The site on this target, a DUF3024 domain-containing protein from Chloroflexota, posed a mixed chemical problem. Its exposed strands placed arginines and histidines among tyrosines, a methionine and a few acids. A binder had to pair with the charges and cover the nonpolar patches without crowding one like charge against another.

Target sequence: MNPTEYLIVIKTTIVANPIIASHQITRQRSSDYDAYIRVIASFIDNSRLEIMEYARITVEDDMELTRYSYHWMDSDNNLLIRWDNAEHYPDLPNFPYHLHDGDEKNVVPGEPMNISRVLDLIAERLEK

Starting minibinder: MTLEEAVARMTPAERAAFEAYKESSKTNPDDSDGFSELIDIAFSLGGEGEIMDRLQEAVEAAR

Predicted starting complex, target first:
Amino acid sequence: MNPTEYLIVIKTTIVANPIIASHQITRQRSSDYDAYIRVIASFIDNSRLEIMEYARITVEDDMELTRYSYHWMDSDNNLLIRWDNAEHYPDLPNFPYHLHDGDEKNVVPGEPMNISRVLDLIAERLEK
Amino acid sequence: MTLEEAVARMTPAERAAFEAYKESSKTNPDDSDGFSELIDIAFSLGGEGEIMDRLQEAVEAAR
């Protein structure tokens, strides 16, 4: 898979997801080497997700998601959850994977995320 | 391309954004807007992966 194909997969994943009411790609770039995308998605409950992904081609000609931020907020722009892998919390279990739960200062250990996994977690939350 | 070569090729606006991101990353570890500016600089310089590595290394060194 190459960087251009990776962007198509991400955009297709967003378009195909039934809880997304609308989306806007705010930034998109690719080279032979890496891909970058930012999207703002609005969900059926009027919450929003700001998606940022930076991915690189590996030596095995596959794509690796190396940096991401998935910032989920309510209709008043209050933080619900942000999943992030920025390298800043080296003492946290599962470094660099972390999330901010309800408050920017409430940082807890996370797991590796991708857009499909984040959207599944949000869909589960919306079913409640 | 080396970091010194990349910096020499930046426009004044790109250089200001690069310096601002180095500063903001010290106190805001998850600055996605600043990271977006770094990406734009790397694309402007004509290569994403190798140039991006040099720029990220400089950001980490500045912390």

At the start, the binder laid its third helix across the strands, presenting F35, I39 and F43 alongside the acidic D33 and D40. The preceding loop carried P29 and D30 toward the target's histidines. Each mutant was built on the incumbent, the best design so far, and compared with it. All structures and binding effects here were model predictions, and experiments might show something different.

## Mutant 1: E37D, E48Q

With E37D and E48Q, predicted binding was unchanged. Binder residue 37, in helix 3, only grazed target R27 at either length. In the following loop, Q48 settled against target Y33, which the glutamate had scarcely reached, while binder D40 lost its packing on target R27. These small adjustments were not kept.

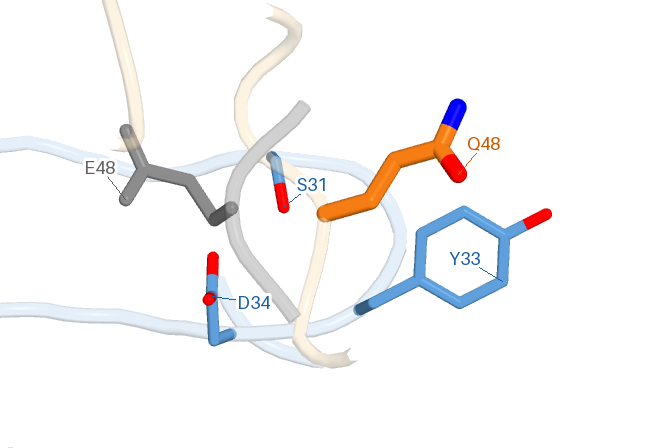
E48Q near target S31, Y33 and D34, with the old side chain gray, the new one orange and target residues blue. Dashes in these pictures mark polar contacts in a single prediction; the text counts only contacts that most of the models share.

## Mutant 2: I39K, E48D

I39K with E48D was predicted to impair binding. No reliable pose emerged. Binder I39 had rested on target Y36 and Y54, whereas E48 had been peripheral. A lysine may have been unwelcome on an aromatic patch ringed by arginines, although the two edits were not separated.

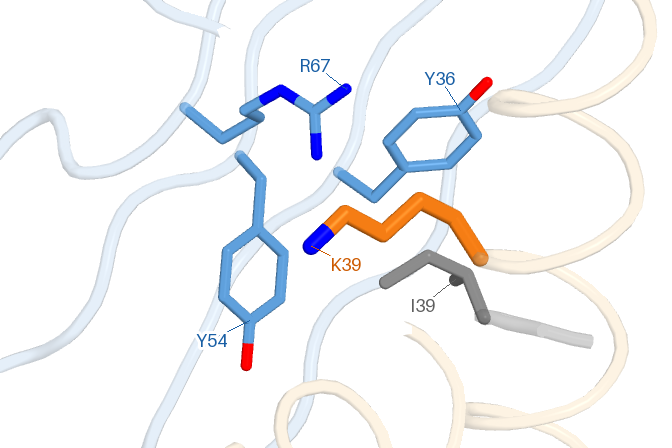
I39K beside target Y36, Y54 and R67.

## Mutant 3: M52I, R63D

M52I and R63D left the score about level. In binder helix 4, the branched isoleucine packed against target Y54, which methionine had only brushed. The binder's last residue traded a faint contact with target E87 for one with H88, so its charge reversal probably mattered little. The incumbent stayed.

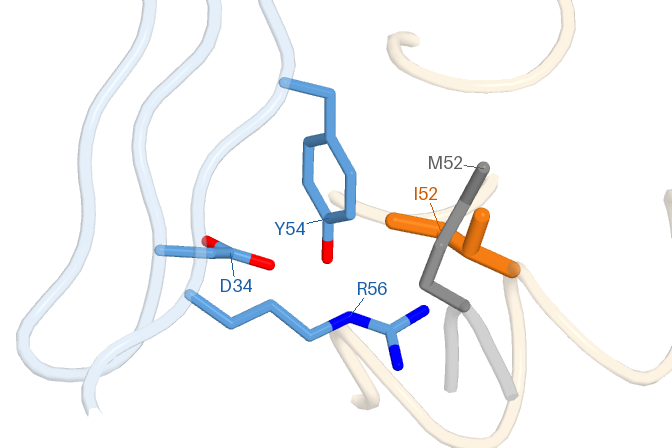
M52I beside target D34, Y54 and R56.

## Mutant 4: I39S, F43V

The pair I39S and F43V gave a predicted loss. Binder I39 had covered target Y36 and Y54, and F43, one turn along, had lain against target R29 and S30. Shrinking both removed much of the helix's nonpolar face, which may explain why the mutant could not be placed with confidence.

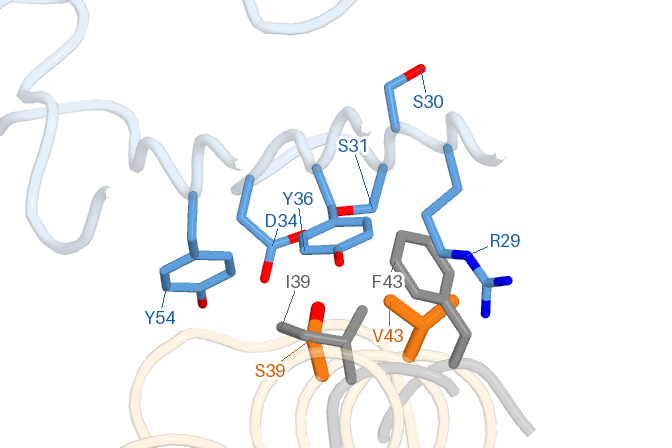
F43V and I39S near target R29, S30, Y36 and Y54.

## Mutant 5: F35L, F43H, E60L

Combining F35L, F43H and E60L was expected to reduce affinity. The binding mode became uncertain. Binder F35 had packed on target M52, Y54 and R67, and leucine lacked its flat ring, while histidine made position 43 smaller and more polar. Any benefit from removing the binder's E60 acid near target E87 was hidden in the combination.

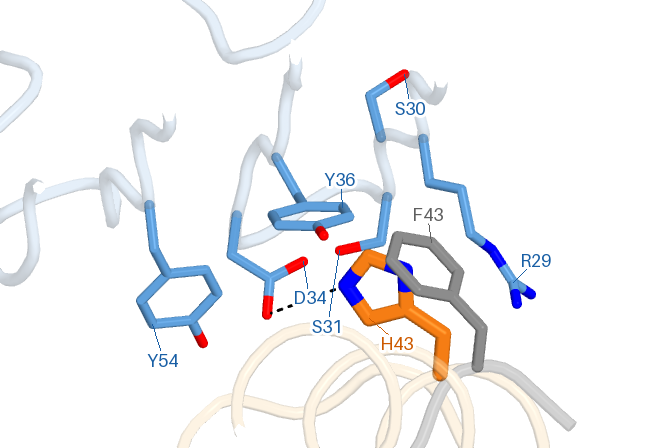
F43H near target R29, S30, S31 and D34.

## Mutant 6: G49P

G49P made no appreciable difference to predicted binding. The glycine, in the loop after binder helix 3, had hardly met the target. Proline added packing on target Y33 and R56, while binder D40 stopped packing on target R27. The loop apparently tolerated a rigid ring, but the edit was not adopted.

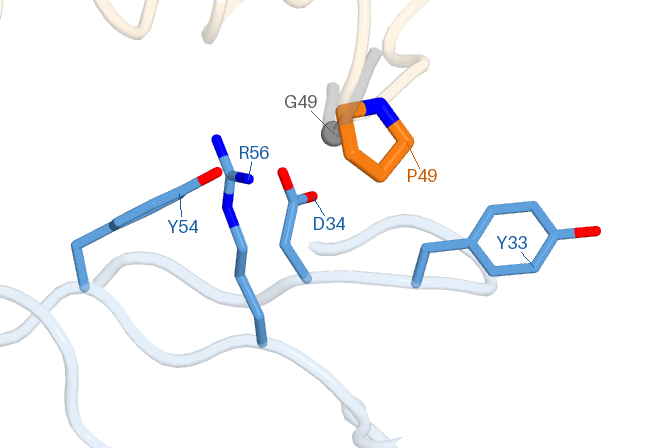
G49P among target Y33, D34, Y54 and R56.

## Mutant 7: D30N, F35S, I39F

The mutant carrying D30N, F35S and I39F was inferior by the score. Binder D30 had formed a salt bridge with target R82 and hydrogen bonds with H98 and H100. Asparagine removed that charge, serine removed the ring at 35, and phenylalanine added bulk at 39. With no dependable pose, the loss could not be traced to one edit.

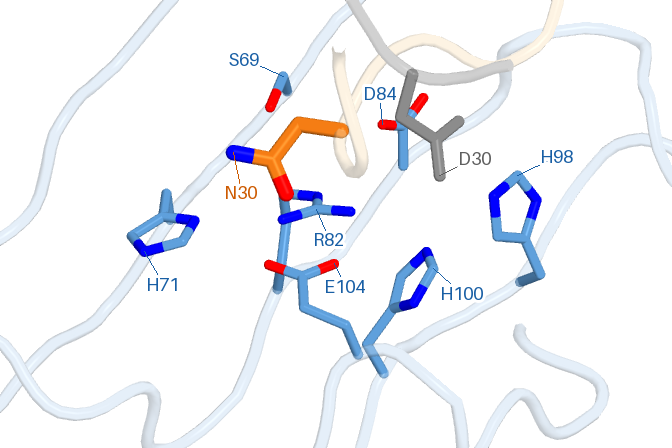
D30N, laid onto the earlier design's pose, near target R82, D84, H98 and H100.

## Mutant 8: D30E

D30E alone produced a large predicted gain. The glutamate kept the salt bridge to target R82 and the hydrogen bonds to H98 and H100, added one to H88, and packed on A86, H88 and H98. One extra methylene seemed to let the carboxylate engage the histidine cluster more fully, even though the acidic target D84 remained close. Elsewhere, binder F43 picked up target S31, and D40 lost its packing on target R27. This mutant became the incumbent.

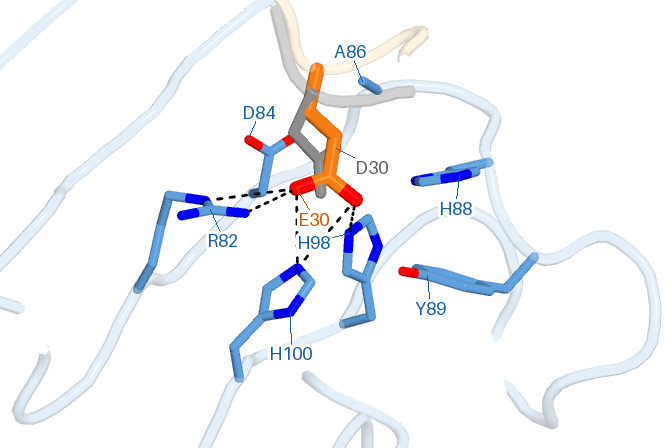
D30E among target R82, D84, H88, H98 and H100.

## Mutant 9: M52W

Predicted binding was reduced by M52W, and the edit was dropped. Binder residue 52 packed on target Y54 both before and after, so the contacts did not explain the loss. The large indole found no additional partner and may have fitted less comfortably than methionine or isoleucine.

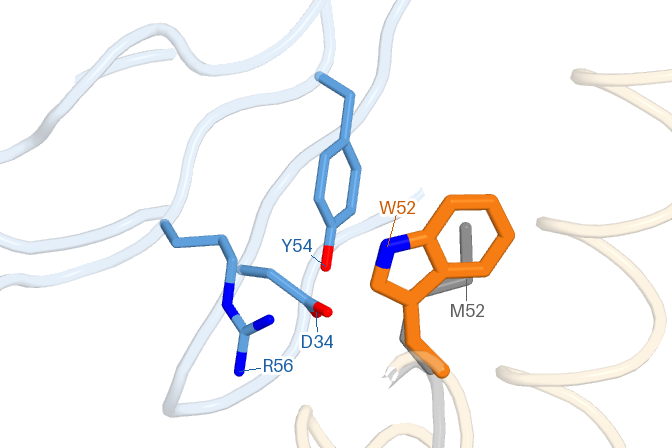
M52W beside target D34, Y54 and R56.

## Mutant 10: Y21D, F35W, S36W

Y21D, F35W and S36W together were predicted to impair binding severely. Binder S36 had sat close against target R27 and Y36, hydrogen bonding to both and to R38, with F35 well packed next door. Two tryptophans probably overfilled this space, though no trustworthy pose was available to show it. Binder Y21, in helix 2, had only skimmed target R67.

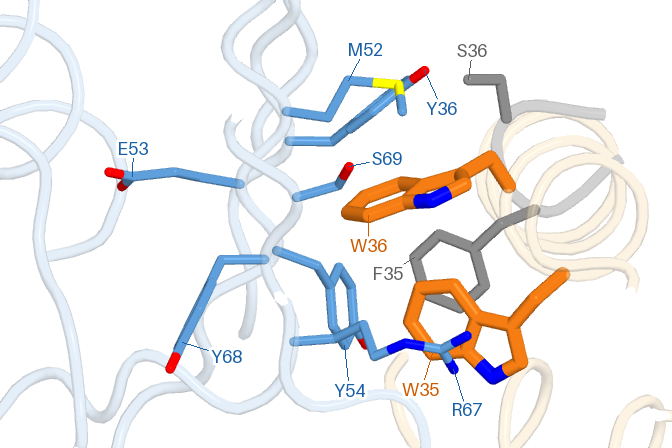
S36W and F35W near target Y36, M52, Y54 and R67.

## Mutant 11: S32T, E48A

With S32T and E48A, predicted binding was improved, and both edits were carried forward. Early in binder helix 3, threonine gave up serine's backbone hydrogen bond with target R38 and packed on target M52, a suitable partner for its added methyl. A48 remained peripheral but removed an acid near target D34. That binder loop also exchanged backbone hydrogen bonds, losing G47 to target S31 and gaining G49 to target D34. Either edit could have supplied the benefit.

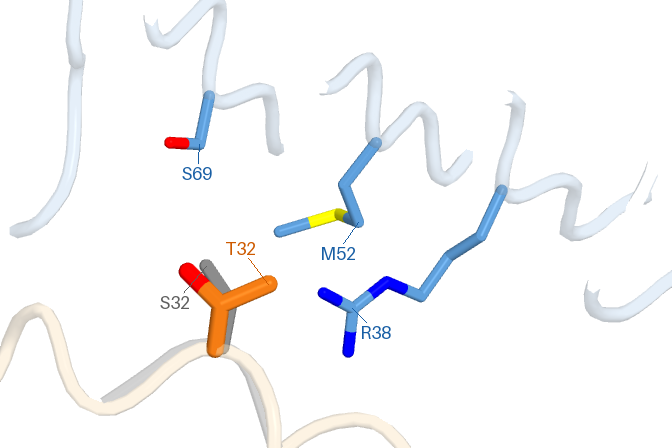
S32T beside target R38, M52 and S69.

## Mutant 12: P29D, I39M, F43A

A large predicted loss followed P29D, I39M and F43A. In the incumbent, binder P29 packed on target H88 and made a backbone hydrogen bond with R67, while F43 spanned target R29, S30, S31 and D34. Losing both rings, with a more flexible chain at 39 over the target's tyrosines, plausibly removed support at both ends of the helix. No convincing pose remained.

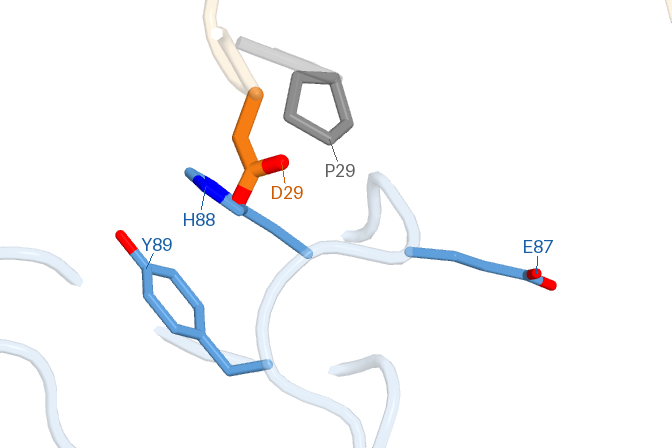
P29D, laid onto the earlier design's pose, near target E87, H88 and Y89.

## Mutant 13: T27N, D33G

The T27N and D33G mutant was far inferior by the score. It took a different pose, in which neither new residue held a steady contact. Binder T27 had merely grazed target H88, but D33 had formed a salt bridge with target R38. Glycine erased that pairing and could also have loosened helix 3, making it the likelier cause.

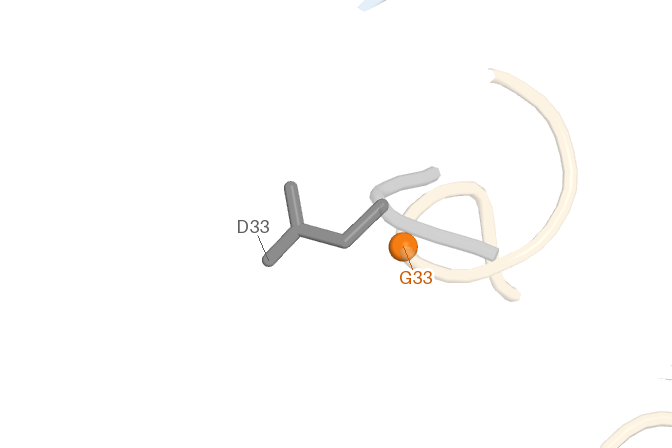
D33G, with the old binder laid onto the new pose and no target residue close enough to draw.

## Mutant 14: E30N

E30N was expected to reduce affinity sharply. The shorter, neutral asparagine still touched target R82 and hydrogen bonded to S69, but the salt bridge and all the histidine hydrogen bonds disappeared. Farther away, binder E37 lost a salt bridge to target R27. Relief from the like charge of target D84 evidently did not compensate. Together with D30E, this suggested that the pocket rewarded both charge and reach.

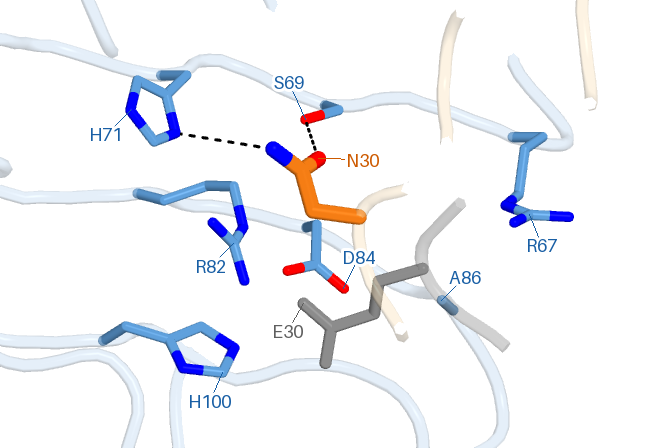
E30N among target S69, R82, D84 and H100.

## Mutant 15: D33S

On its own, D33S was predicted to impair binding. The binder again changed pose, and its serine made a backbone hydrogen bond with target Y33 in place of the salt bridge to R38. Since both replacements of binder D33 came with a shift, this charge pair probably helped hold the helix in register.

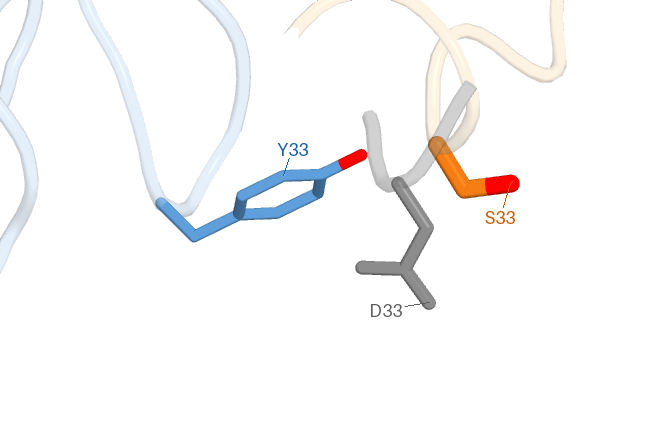
D33S near target Y33, with the old binder laid onto the new pose.

## Mutant 16: I39A

Predicted binding was essentially unchanged by I39A. Alanine kept contact with target Y36 and let go of Y54. Meanwhile binder F43 extended onto target A35 and Y36, and binder T32 packed on target R38, perhaps making up for the missing bulk. The incumbent was retained, but isoleucine appeared dispensable here.

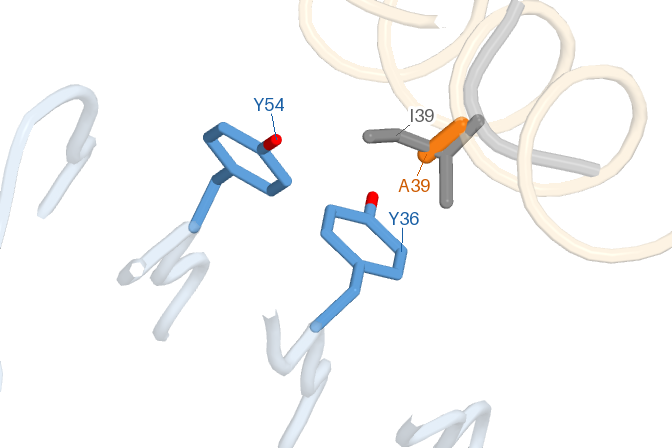
I39A beside target Y36 and Y54.

## Mutant 17: E37D, I39A, E60I

E37D, I39A and E60I were together expected to enhance affinity, and all three entered the incumbent. Binder D37 preserved the salt bridge to target R27, and the packing changes seen with A39 recurred. I60, in binder helix 4, made no lasting contact but removed an acid that had sat near target E87. Because I39A alone had been neutral, the gain presumably needed at least one of the other edits, with reduced repulsion a plausible contributor.

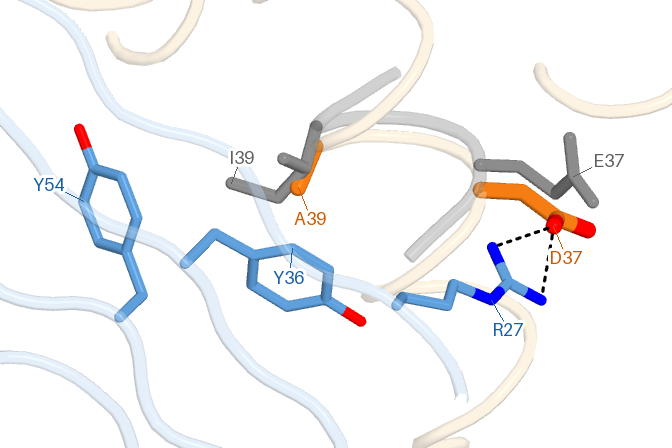
I39A and E37D near target R27, Y36 and Y54.

## Mutant 18: Y21E, S36F, F43H

With Y21E, S36F and F43H, predicted binding was greatly reduced. Binder F36 touched more target residues than serine had, but lost the hydrogen bonds to R27, Y36 and R38. H43 hydrogen bonded to target R29 and D34 while releasing A35, and E21 had no stable partner. Binder E30, T32 and F35 each lost some packing, suggesting that the new contacts, including a salt bridge from binder D33 to target R27, came at the expense of the overall fit.

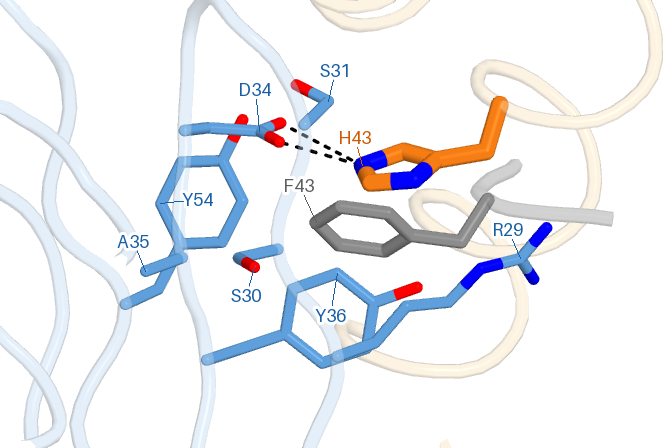
F43H among target R29, S30, S31, D34, A35 and Y36.

## Mutant 19: F35M, F43Q

F35M with F43Q brought a steep predicted loss. Binder F35 had packed on target Y36, M52, Y54 and R67, and F43 on a broad patch from target R29 to Y36. Flexible side chains, one of them polar, probably could not replace the two flat rings, and the pose was left unresolved.

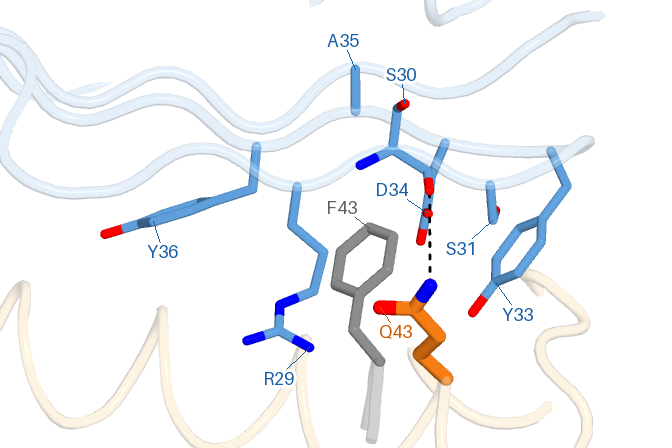
F43Q near target R29, S30, S31, D34 and Y36.

## What the predictions favored

The best design was mutant 17, which carried D30E, S32T, E37D, I39A, E48A and E60I. It was far superior to the start by the score and had a confidently modelled interface.

Final minibinder: MTLEEAVARMTPAERAAFEAYKESSKTNPEDTDGFSDLADIAFSLGGAGEIMDRLQEAVIAAR

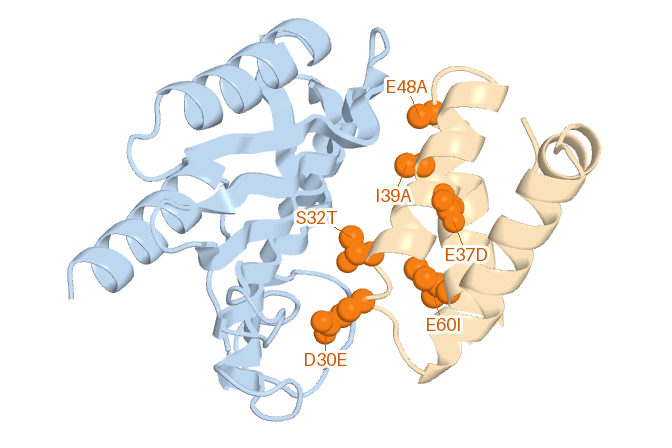
The final complex, with the target pale blue, the binder pale orange and side chains that differ from the start as orange spheres.

The predictions favored acids matched to the target's basic residues. The clearest case was binder position 30, where glutamate reached target R82, H88, H98 and H100 and outperformed both aspartate and asparagine. Binder D33 paired with target R38 and appeared to set the pose, while D37 and D40 met target R27 and R29.

They also favored phenylalanine at binder positions 35 and 43 and a small hydrogen-bonding serine at 36. Every mutant altering these fared worse, although always with other edits present. Alanine sufficed at 39, and threonine at 32 was part of a predicted gain, as were neutral residues at 48 and 60, near target D34 and E87.

The changes to avoid, by these predictions, were neutralizing binder positions 30 or 33, placing tryptophan at 52, and probably crowding position 36 or giving up either phenylalanine.